Substitutions in a nanobody against a rhodanese domain-containing protein

Target, a rhodanese domain-containing protein from Burkholderiales: MSTEQILSTASQRAQDGQLPYRGAVTPQEAFHLIQGNAAVKLVDVRTKAERDWVGMVQIPADQHLFVQWNLYPEGKSNPQFLEQLKEVAAPGDVLLFLCRSGVRSKHAAKLATENGYANCFDIVEGFEGNKDAAGHRKTVEGWCKAGLPWVGA

Starting nanobody, numbered sequentially along the chain: QVQLVESGGGMVQPGGSLRLSCAASGFTFSIYPMSWVRRAPGKGPEWVSTILPSGNTASYADSVKGRFTISRDNAKNTLYLQMNSLKPEDTALYYCATQLITDKTSSKHWGQGTQVTVSS

Backbone model:
């Protein structure tokens, strides 16, 4: 699948879902963009605790950004999110936002878009994805289920 | 060959209005966000507004919110900026801009710009 095909499909998902950012990509599509273009950055918006104890994607360090959407342990919104994003990402970067299951990443993509980042995408399904019927993650959807490079904690 | 051609600038008094246009060619306009960027005399570039591919979602710099409206016509490959309640600080060269994403890199494109001058 070409970059243009991925971008077209991602834009169609945004139109169909009325998303307030450029597009939505699957984990496989996100990985393709990351491998193909150094201007593409993944922004992990999970908490530091999640990264430290659950694990993270395995991609080149200069394409792997981290900015918490919520603060740990209180769980409240990070009031410094936008300022911290500006410290690590330029407005011209292509930003793919990743969280655990695809909820926080939508909020992050929206806020960044409202503040001059024209190329924001959420990574649907997230790192671990949603729970299955037995309560397990990484079994039905997400970066890990897709067999993409990642490391545990 | 990517081309972006801005037009519609001119001289207006404070409080006046102008409508800028940008004709785009050489790329699939309908799948890329489009932006307006301005450069005041002696200043660096300042982001003004961005509109997503569908045309249904737009964002604005705080300095222009409520006065400027970005829009696009994907059938005509044209981007617009309606500027109302113009102020002297809006005086600048206005560029339409986009960033193409390719398999190896991305490339930024902008036109030659159109001059907007707001003088009392």
């Amino acid at each position: 699948m070409s970059t243009e095909q991925i971008l077209s499909t991602a834009s169609q998902r945004a139109q169909d879902g009325q998303l307030p950012y450029r597009g939505a990509v699957t984990p496989q599509e996100a990985f393709h963009l990351i491998q193909g273009n150094a201007a593409v950055k993944l922004v992990d918006v999970r908490t530091k605790a999640e990264r430290d104890w659950v694990g993270m994607v395995q991609i080149p360090a200069d394409q792997h950004l981290f900015v918490q959407w919520n603060l740990y342990p209180e769980g409240k919104s990070n009031p410094q999110f936008l300022e911290q994003l500006k410290e690590v990402a330029a407005p011209g970067d292509v930003l793919l936002f990743l969280c655990r299951s695809g909820v926080r990443s939508k909020h992050a993509a929206k806020l960044a878009t409202e503040n001059g980042y024209a190329n924001c995408f959420d990574i649907v399904e997230g790192f671990e994805g949603n729970k299955d019927a037995a309560g397990h993650r990484k079994t039905v959807e997400g970066w890990c289920k897709a067999g993409l490079p990642w490391v545990g904690a | 060959q990517v081309q972006l051609v801005e037009s519609g600038g001119g001289m207006v008094q404070p409080g006046g209005s102008l409508r800028l246009s940008c004709a785009a060619s050489g790329f699939t306009f309908s799948i890329y966000p489009m932006s307006w960027v301005r450069r005041a005399p002696g200043k660096g570039p300042e982001w003004v507004s961005t509109i997503l591919p569908s045309g249904n979602t737009a964002s604005y710099a705080d300095s222009v919110k409520g006065r400027f409206t970005i829009s696009r016509d994907n059938a005509k490959n044209t981007l617009y900026l309606q500027m109302n309640s113009l102020k002297p600080e809006d005086t600048a060269l206005y560029y339409c801009a986009t960033q193409l994403i390719t398999d190896k890199t991305s490339s930024k494109h902008w036109g030659q710009g159109t001059q907007v001058t707001v003088s009392s």

None of these binders was made or assayed, and all structures and binding effects are computed predictions.

Design 1. With Q99P, the prediction left the working design, still the starting nanobody, as the better binder. Gln99 in CDR3 had rested against target Gly92 and hydrogen-bonded to its backbone. Proline lost both contacts and lay against target Asn119 instead. Its ring restricts the backbone, which may have been unwelcome at the base of this loop.

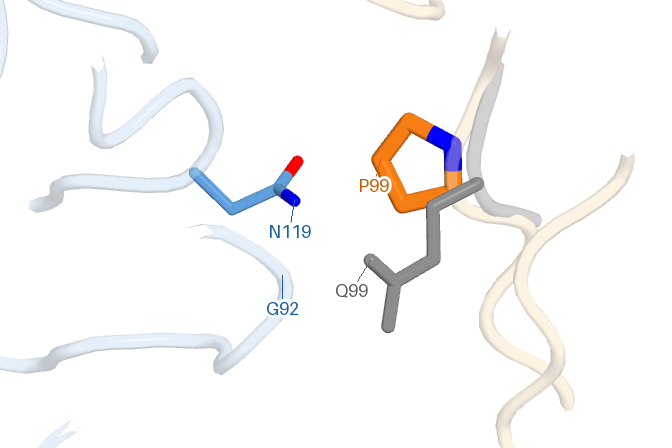
Q99P beside Gly92 and Asn119, with the old side chain gray, the new one orange and target residues blue. In every panel, a dashed line is a polar contact in that particular model; the text goes by what most predictions agree on, which may be fewer bonds.

Design 2. For I101T, predicted binding deteriorated sharply relative to the working design. Ile101 in CDR3 had sat against the hydrophobic side chains of target Leu7 and Val94. The variant could not be placed reliably on the target, but a smaller, more polar residue would plausibly cover this patch poorly.

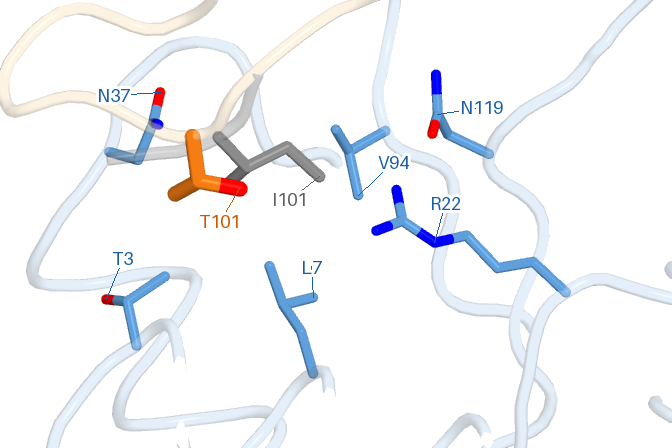
I101T laid onto the earlier design's pose, near target Leu7, Asn37 and Val94.

Design 3. When T57Y was introduced, the computed verdict on binding was improvement. Both residues at this CDR2 position met target Pro20, and binder Ser54 gained a contact with target Gln15. An aromatic ring offers proline a broader surface than threonine does, which may explain the gain. Tyr57 entered the working design.

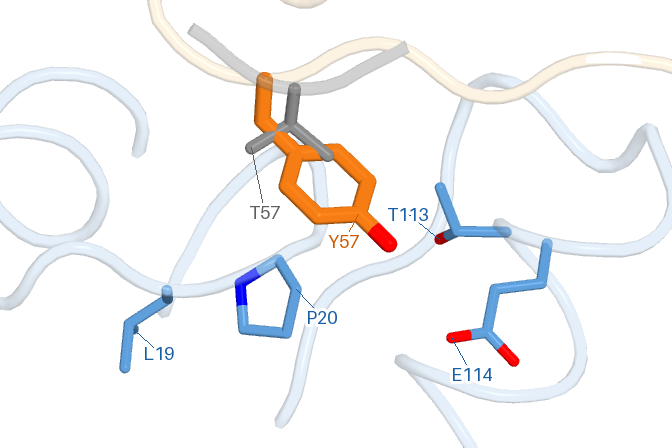
T57Y with target Leu19, Pro20, Thr113 and Glu114.

Design 4. Taken on its own, S59T appeared neutral for predicted binding. Ser59 in CDR2 had hydrogen-bonded to the backbone of target Thr113, and threonine, which also carries a hydroxyl, preserved that bond. Its added packing against target Thr113 and Glu114 brought no clear benefit, so serine stayed.

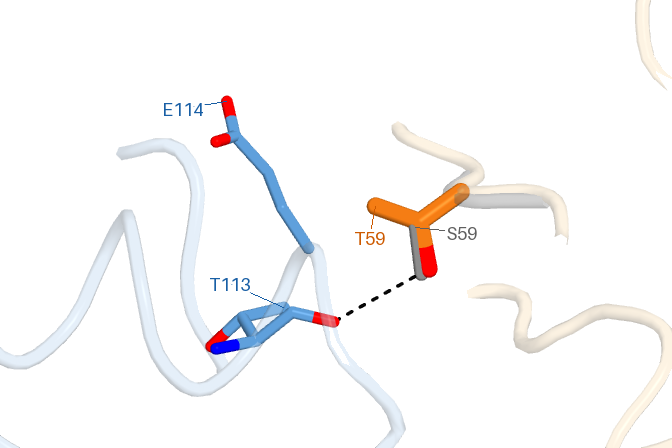
S59T beside target Thr113 and Glu114.

Design 5. With T105A, the working design was matched as a predicted binder. This CDR3 residue hydrogen-bonded to target Asn37 through its own backbone, an interaction that survived the trimming of the side chain. The threonine hydroxyl therefore seemed dispensable, although the substitution was not adopted.

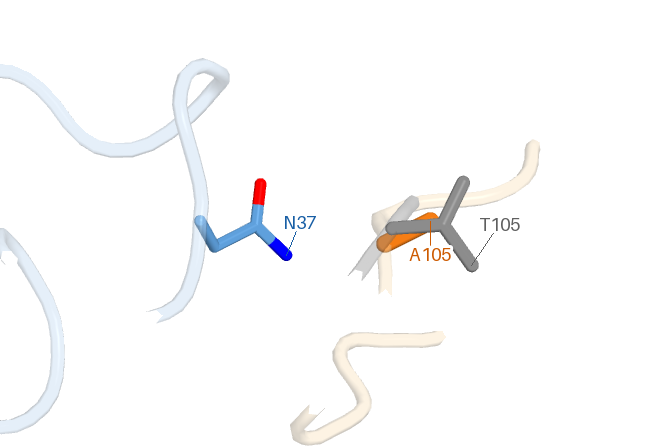
T105A beside target Asn37.

Design 6. For D103T, modelled binding persisted essentially unchanged. Asp103 in CDR3 had formed hydrogen bonds to the backbone and side chain of target Thr3, whereas threonine only grazed target Thr3, Gly36 and Asn37. The lost bonds may have been worth little because water competes for such polar groups. Aspartate was retained.

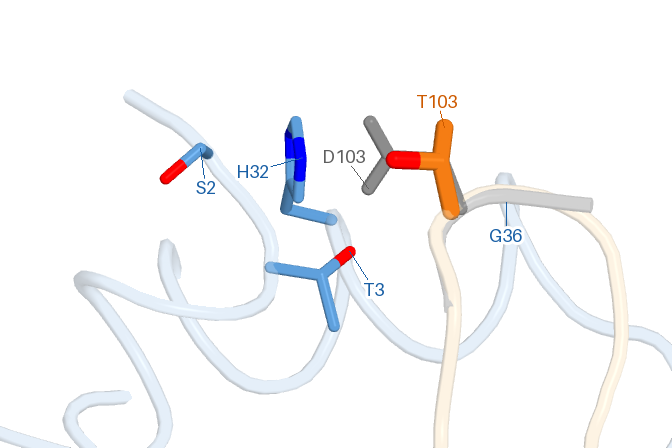
D103T with target Ser2, Thr3, His32 and Gly36.

Design 7. When S106A was introduced, the prediction was for better binding. Serine and alanine at this CDR3 position both made only glancing contact with target Asn37 and Ala39, so the contacts did not explain the result. Ala106 was carried forward alongside Tyr57.

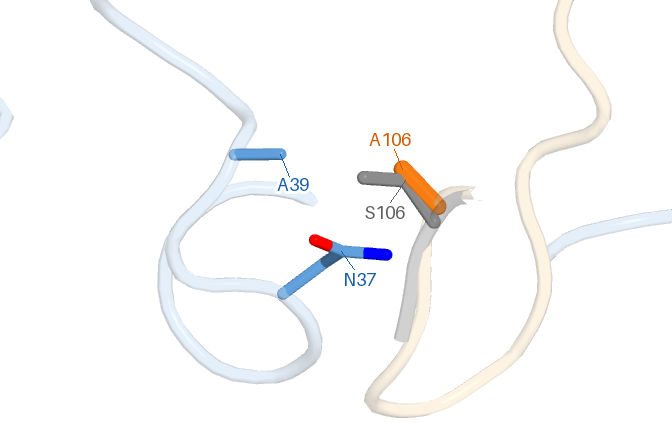
S106A near target Asn37 and Ala39.

Design 8. Taken alone, Y32K appeared to disfavor predicted binding strongly. Tyr32 in CDR1 had lain against target Leu7 and Arg22, and no dependable complex was obtained with lysine. Removing the aromatic surface and bringing a positive charge near the arginine could both have contributed. Tyrosine remained in place.

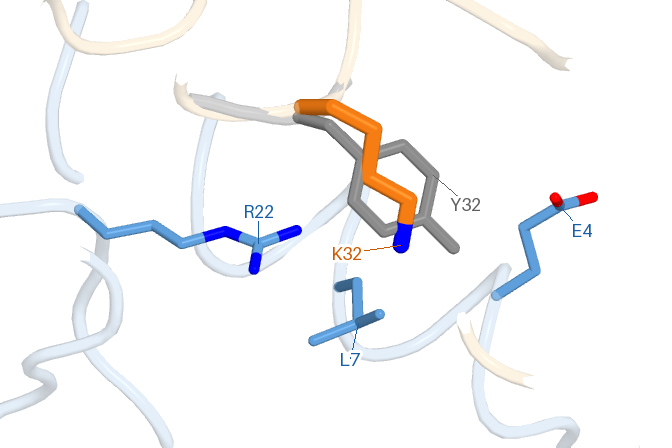
Y32K laid onto the earlier design's pose, with target Glu4, Leu7 and Arg22.

Design 9. With I31L, the working design was outperformed in computed binding. Ile31 in CDR1 had contacted target Glu4 and used its backbone to hydrogen-bond to target Arg22. Leucine kept both interactions and also reached target Leu7 and Ser8, while binder Ile101 picked up target Asn37. Branching farther from the backbone probably let a side chain of equal size fit the target helix better. Leu31 was kept.

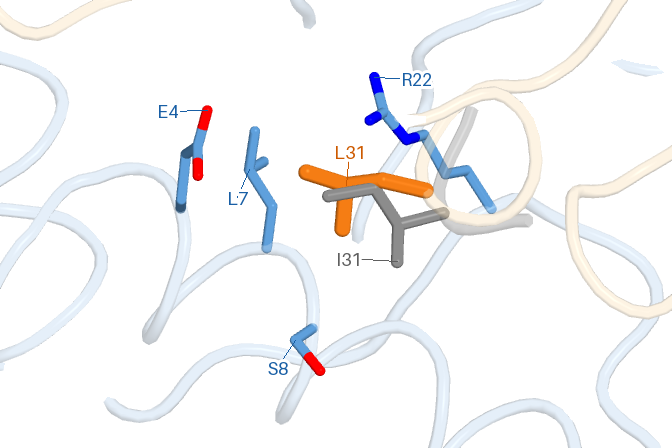
I31L with target Glu4, Leu7, Ser8 and Arg22.

Design 10. For Y57G, predicted binding weakened relative to the working design. There, Tyr57 lay against target Pro20 and also hydrogen-bonded to target Glu114, while glycine held no lasting contact. Nearby, binder Leu52 exchanged target Arg22 for Pro20, and binder Ser59 gained target Glu114. These adjustments apparently could not replace the ring, and tyrosine stayed.

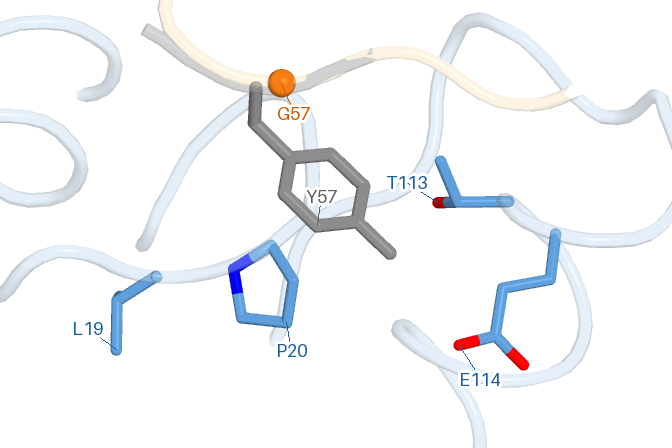
Y57G near target Leu19, Pro20, Thr113 and Glu114.

Design 11. When N56D was introduced, the computed verdict was no appreciable change in binding. Asn56 in CDR2 merely brushed target Gln15, as did the similarly shaped aspartate. A negative charge seemed tolerable at this margin of the interface, but it was not carried forward.

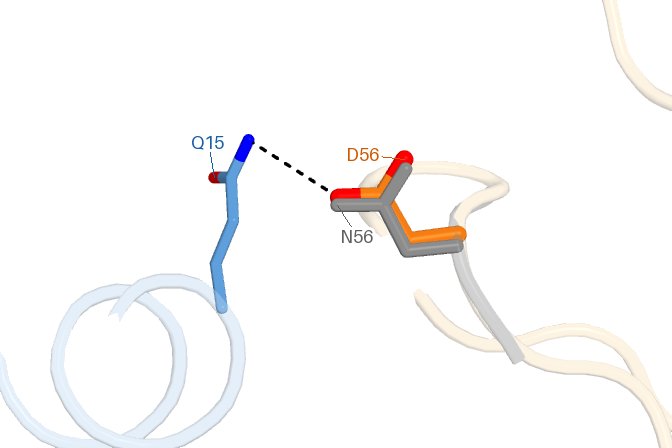
N56D beside target Gln15.

Design 12. By itself, I101Y appeared highly unfavorable for modelled binding. Ile101 had contacted target Asn37 and Val94, whereas tyrosine met target Leu7, Arg22 and Val94 and hydrogen-bonded to the arginine. These contacts alone did not account for the decline. Together with the threonine result, it suggested a site suited to a medium-sized aliphatic group, and isoleucine was retained.

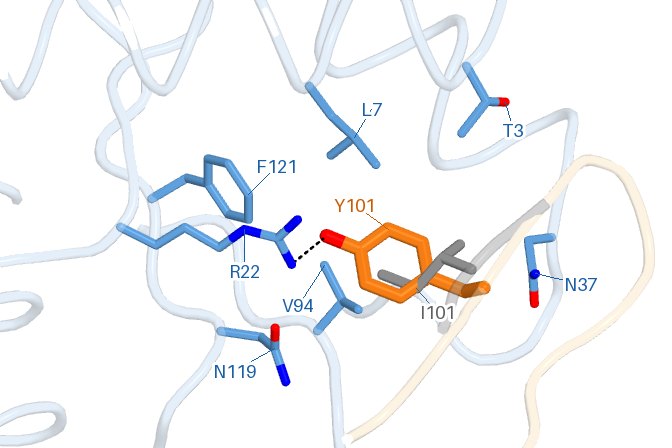
I101Y among target residues including Leu7, Arg22, Asn37 and Val94.

Design 13. With L52K, the working design remained the better predicted binder. Leu52 in CDR2 had packed against target Tyr21 and Arg22. Lysine lost the arginine but still met target Tyr21, hydrogen-bonding to its backbone and that of Leu19, while binder Ile101 gained target Thr3 and Leu7. The cost of partly burying a charge may have outweighed the new bonds.

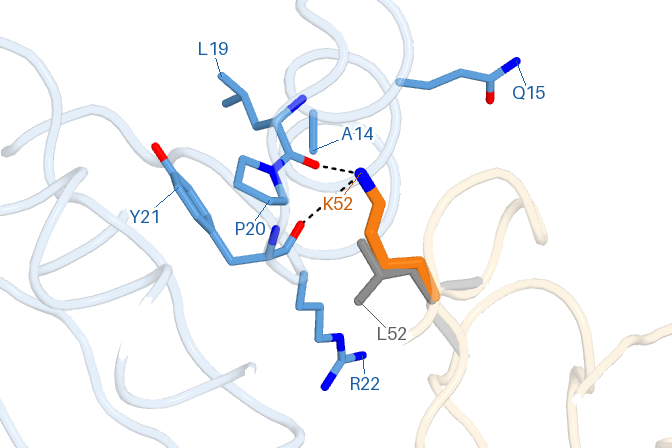
L52K with target Leu19, Pro20, Tyr21 and Arg22.

Design 14. For L52F, computed binding fell far below that of the working design. Phenylalanine preserved leucine's contacts with target Tyr21 and Arg22 and added Pro20 and Thr113. Touching more of the target did not help, perhaps because the larger, rigid ring crowded the site. The substitution was discarded.

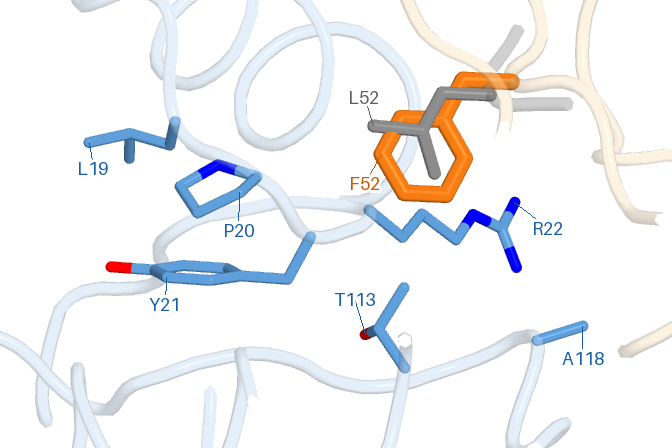
L52F with target Pro20, Tyr21, Arg22 and Thr113.

Design 15. When S59N was introduced, the predicted verdict on binding was severe impairment. Asparagine rested against target Glu114 but lacked serine's hydrogen bond to the target Thr113 backbone. Binder Trp47 also lost target Glu114, and binder Ile101 traded target Asn37 for Leu7. Since threonine had kept the bond and been tolerated, a short hydroxyl-bearing side chain seemed important here. Ser59 stayed.

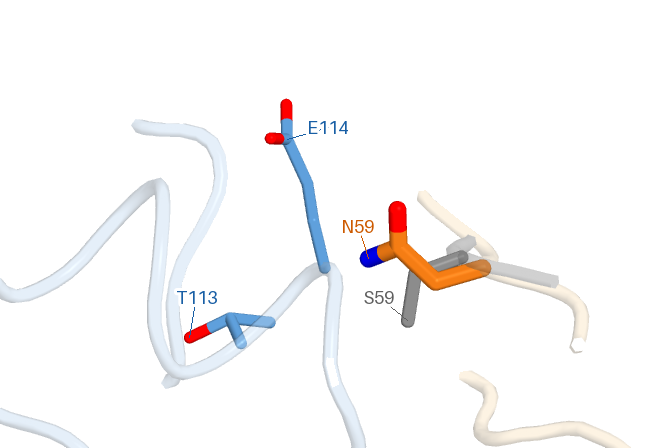
S59N beside target Thr113 and Glu114.

Design 16. Taken on its own, L52E appeared to disfavor binding in the prediction. Glutamate still met target Tyr21, but replaced leucine's packing on target Arg22 with a hydrogen bond to that residue's backbone. Binder Pro33 lost target Ala118, and binder Ile101 again traded target Asn37 for Leu7. Both charges had now fared worse, pointing to a preference for a nonpolar residue, and leucine remained.

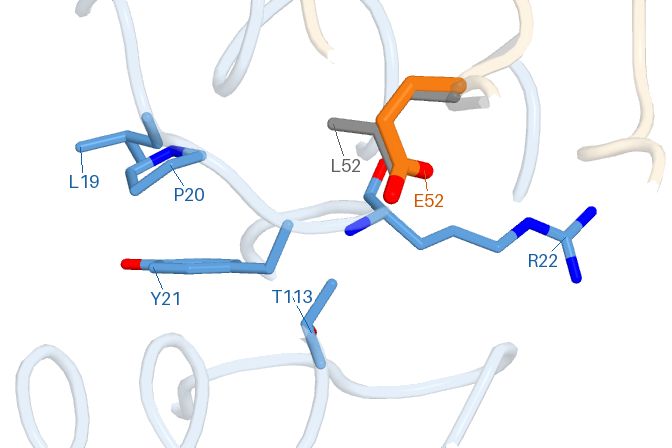
L52E near target Pro20, Tyr21, Arg22 and Thr113.

Design 17. With Q99T, the working design was surpassed as a predicted binder. Threonine gave up glutamine's packing and hydrogen bond at target Gly92 and only skimmed Gly92 and Asn119, while binder Ile101 shifted from target Asn37 to Leu7. That shift had also occurred in poorer designs, so the contacts left the gain unexplained. The Gly92 bond was evidently dispensable, which suggested that proline's earlier penalty arose from its backbone constraints. Thr99 was adopted.

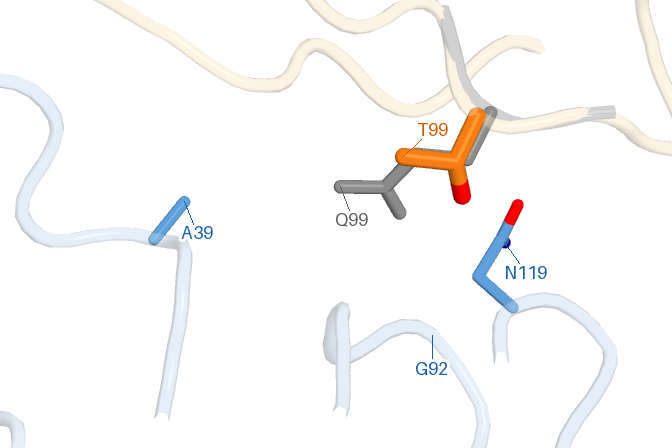
Q99T with target Ala39, Gly92 and Asn119.

The best design overall carried I31L/T57Y/Q99T/S106A. It was predicted to bind far better than the starting nanobody, and its interface was modelled with confidence.

Final sequence: QVQLVESGGGMVQPGGSLRLSCAASGFTFSLYPMSWVRRAPGKGPEWVSTILPSGNYASYADSVKGRFTISRDNAKNTLYLQMNSLKPEDTALYYCATTLITDKTASKHWGQGTQVTVSS

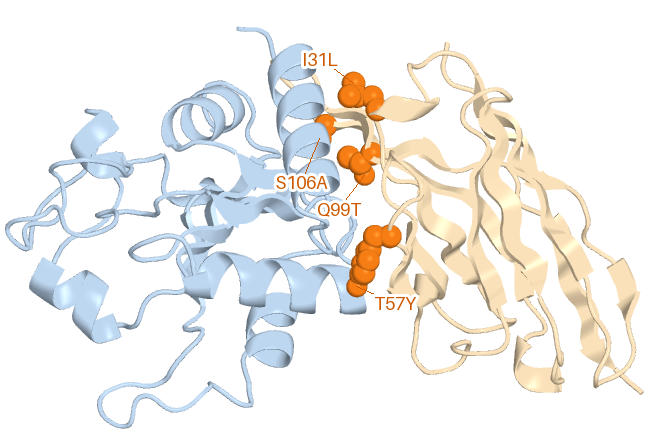
The final complex, with the target pale blue, the binder pale orange and the side chains that differ from the start as orange spheres.

Against this target, the predictions favored closely fitting aliphatic side chains: binder Leu31 along the target helix at Glu4, Leu7 and Ser8, binder Leu52 on target Tyr21 and Arg22, and binder Ile101 on target Leu7 and Val94. They favored tyrosine at binder positions 32 and 57, facing target Arg22 and Pro20 respectively, and a small hydroxyl residue at 59 to bond with the target Thr113 backbone. In CDR3 they preferred Thr99 and Ala106, for reasons the contacts did not reveal, while binder positions 56, 103 and 105 each tolerated the one alternative tried.

The choices they disfavored in the binder were aromatic bulk at 52 or 101, either charge at 52, threonine at 101, lysine at 32, glycine at 57, asparagine at 59 and proline at 99. Size and shape appeared to be better guides to predicted binding than extra contacts or hydrogen bonds.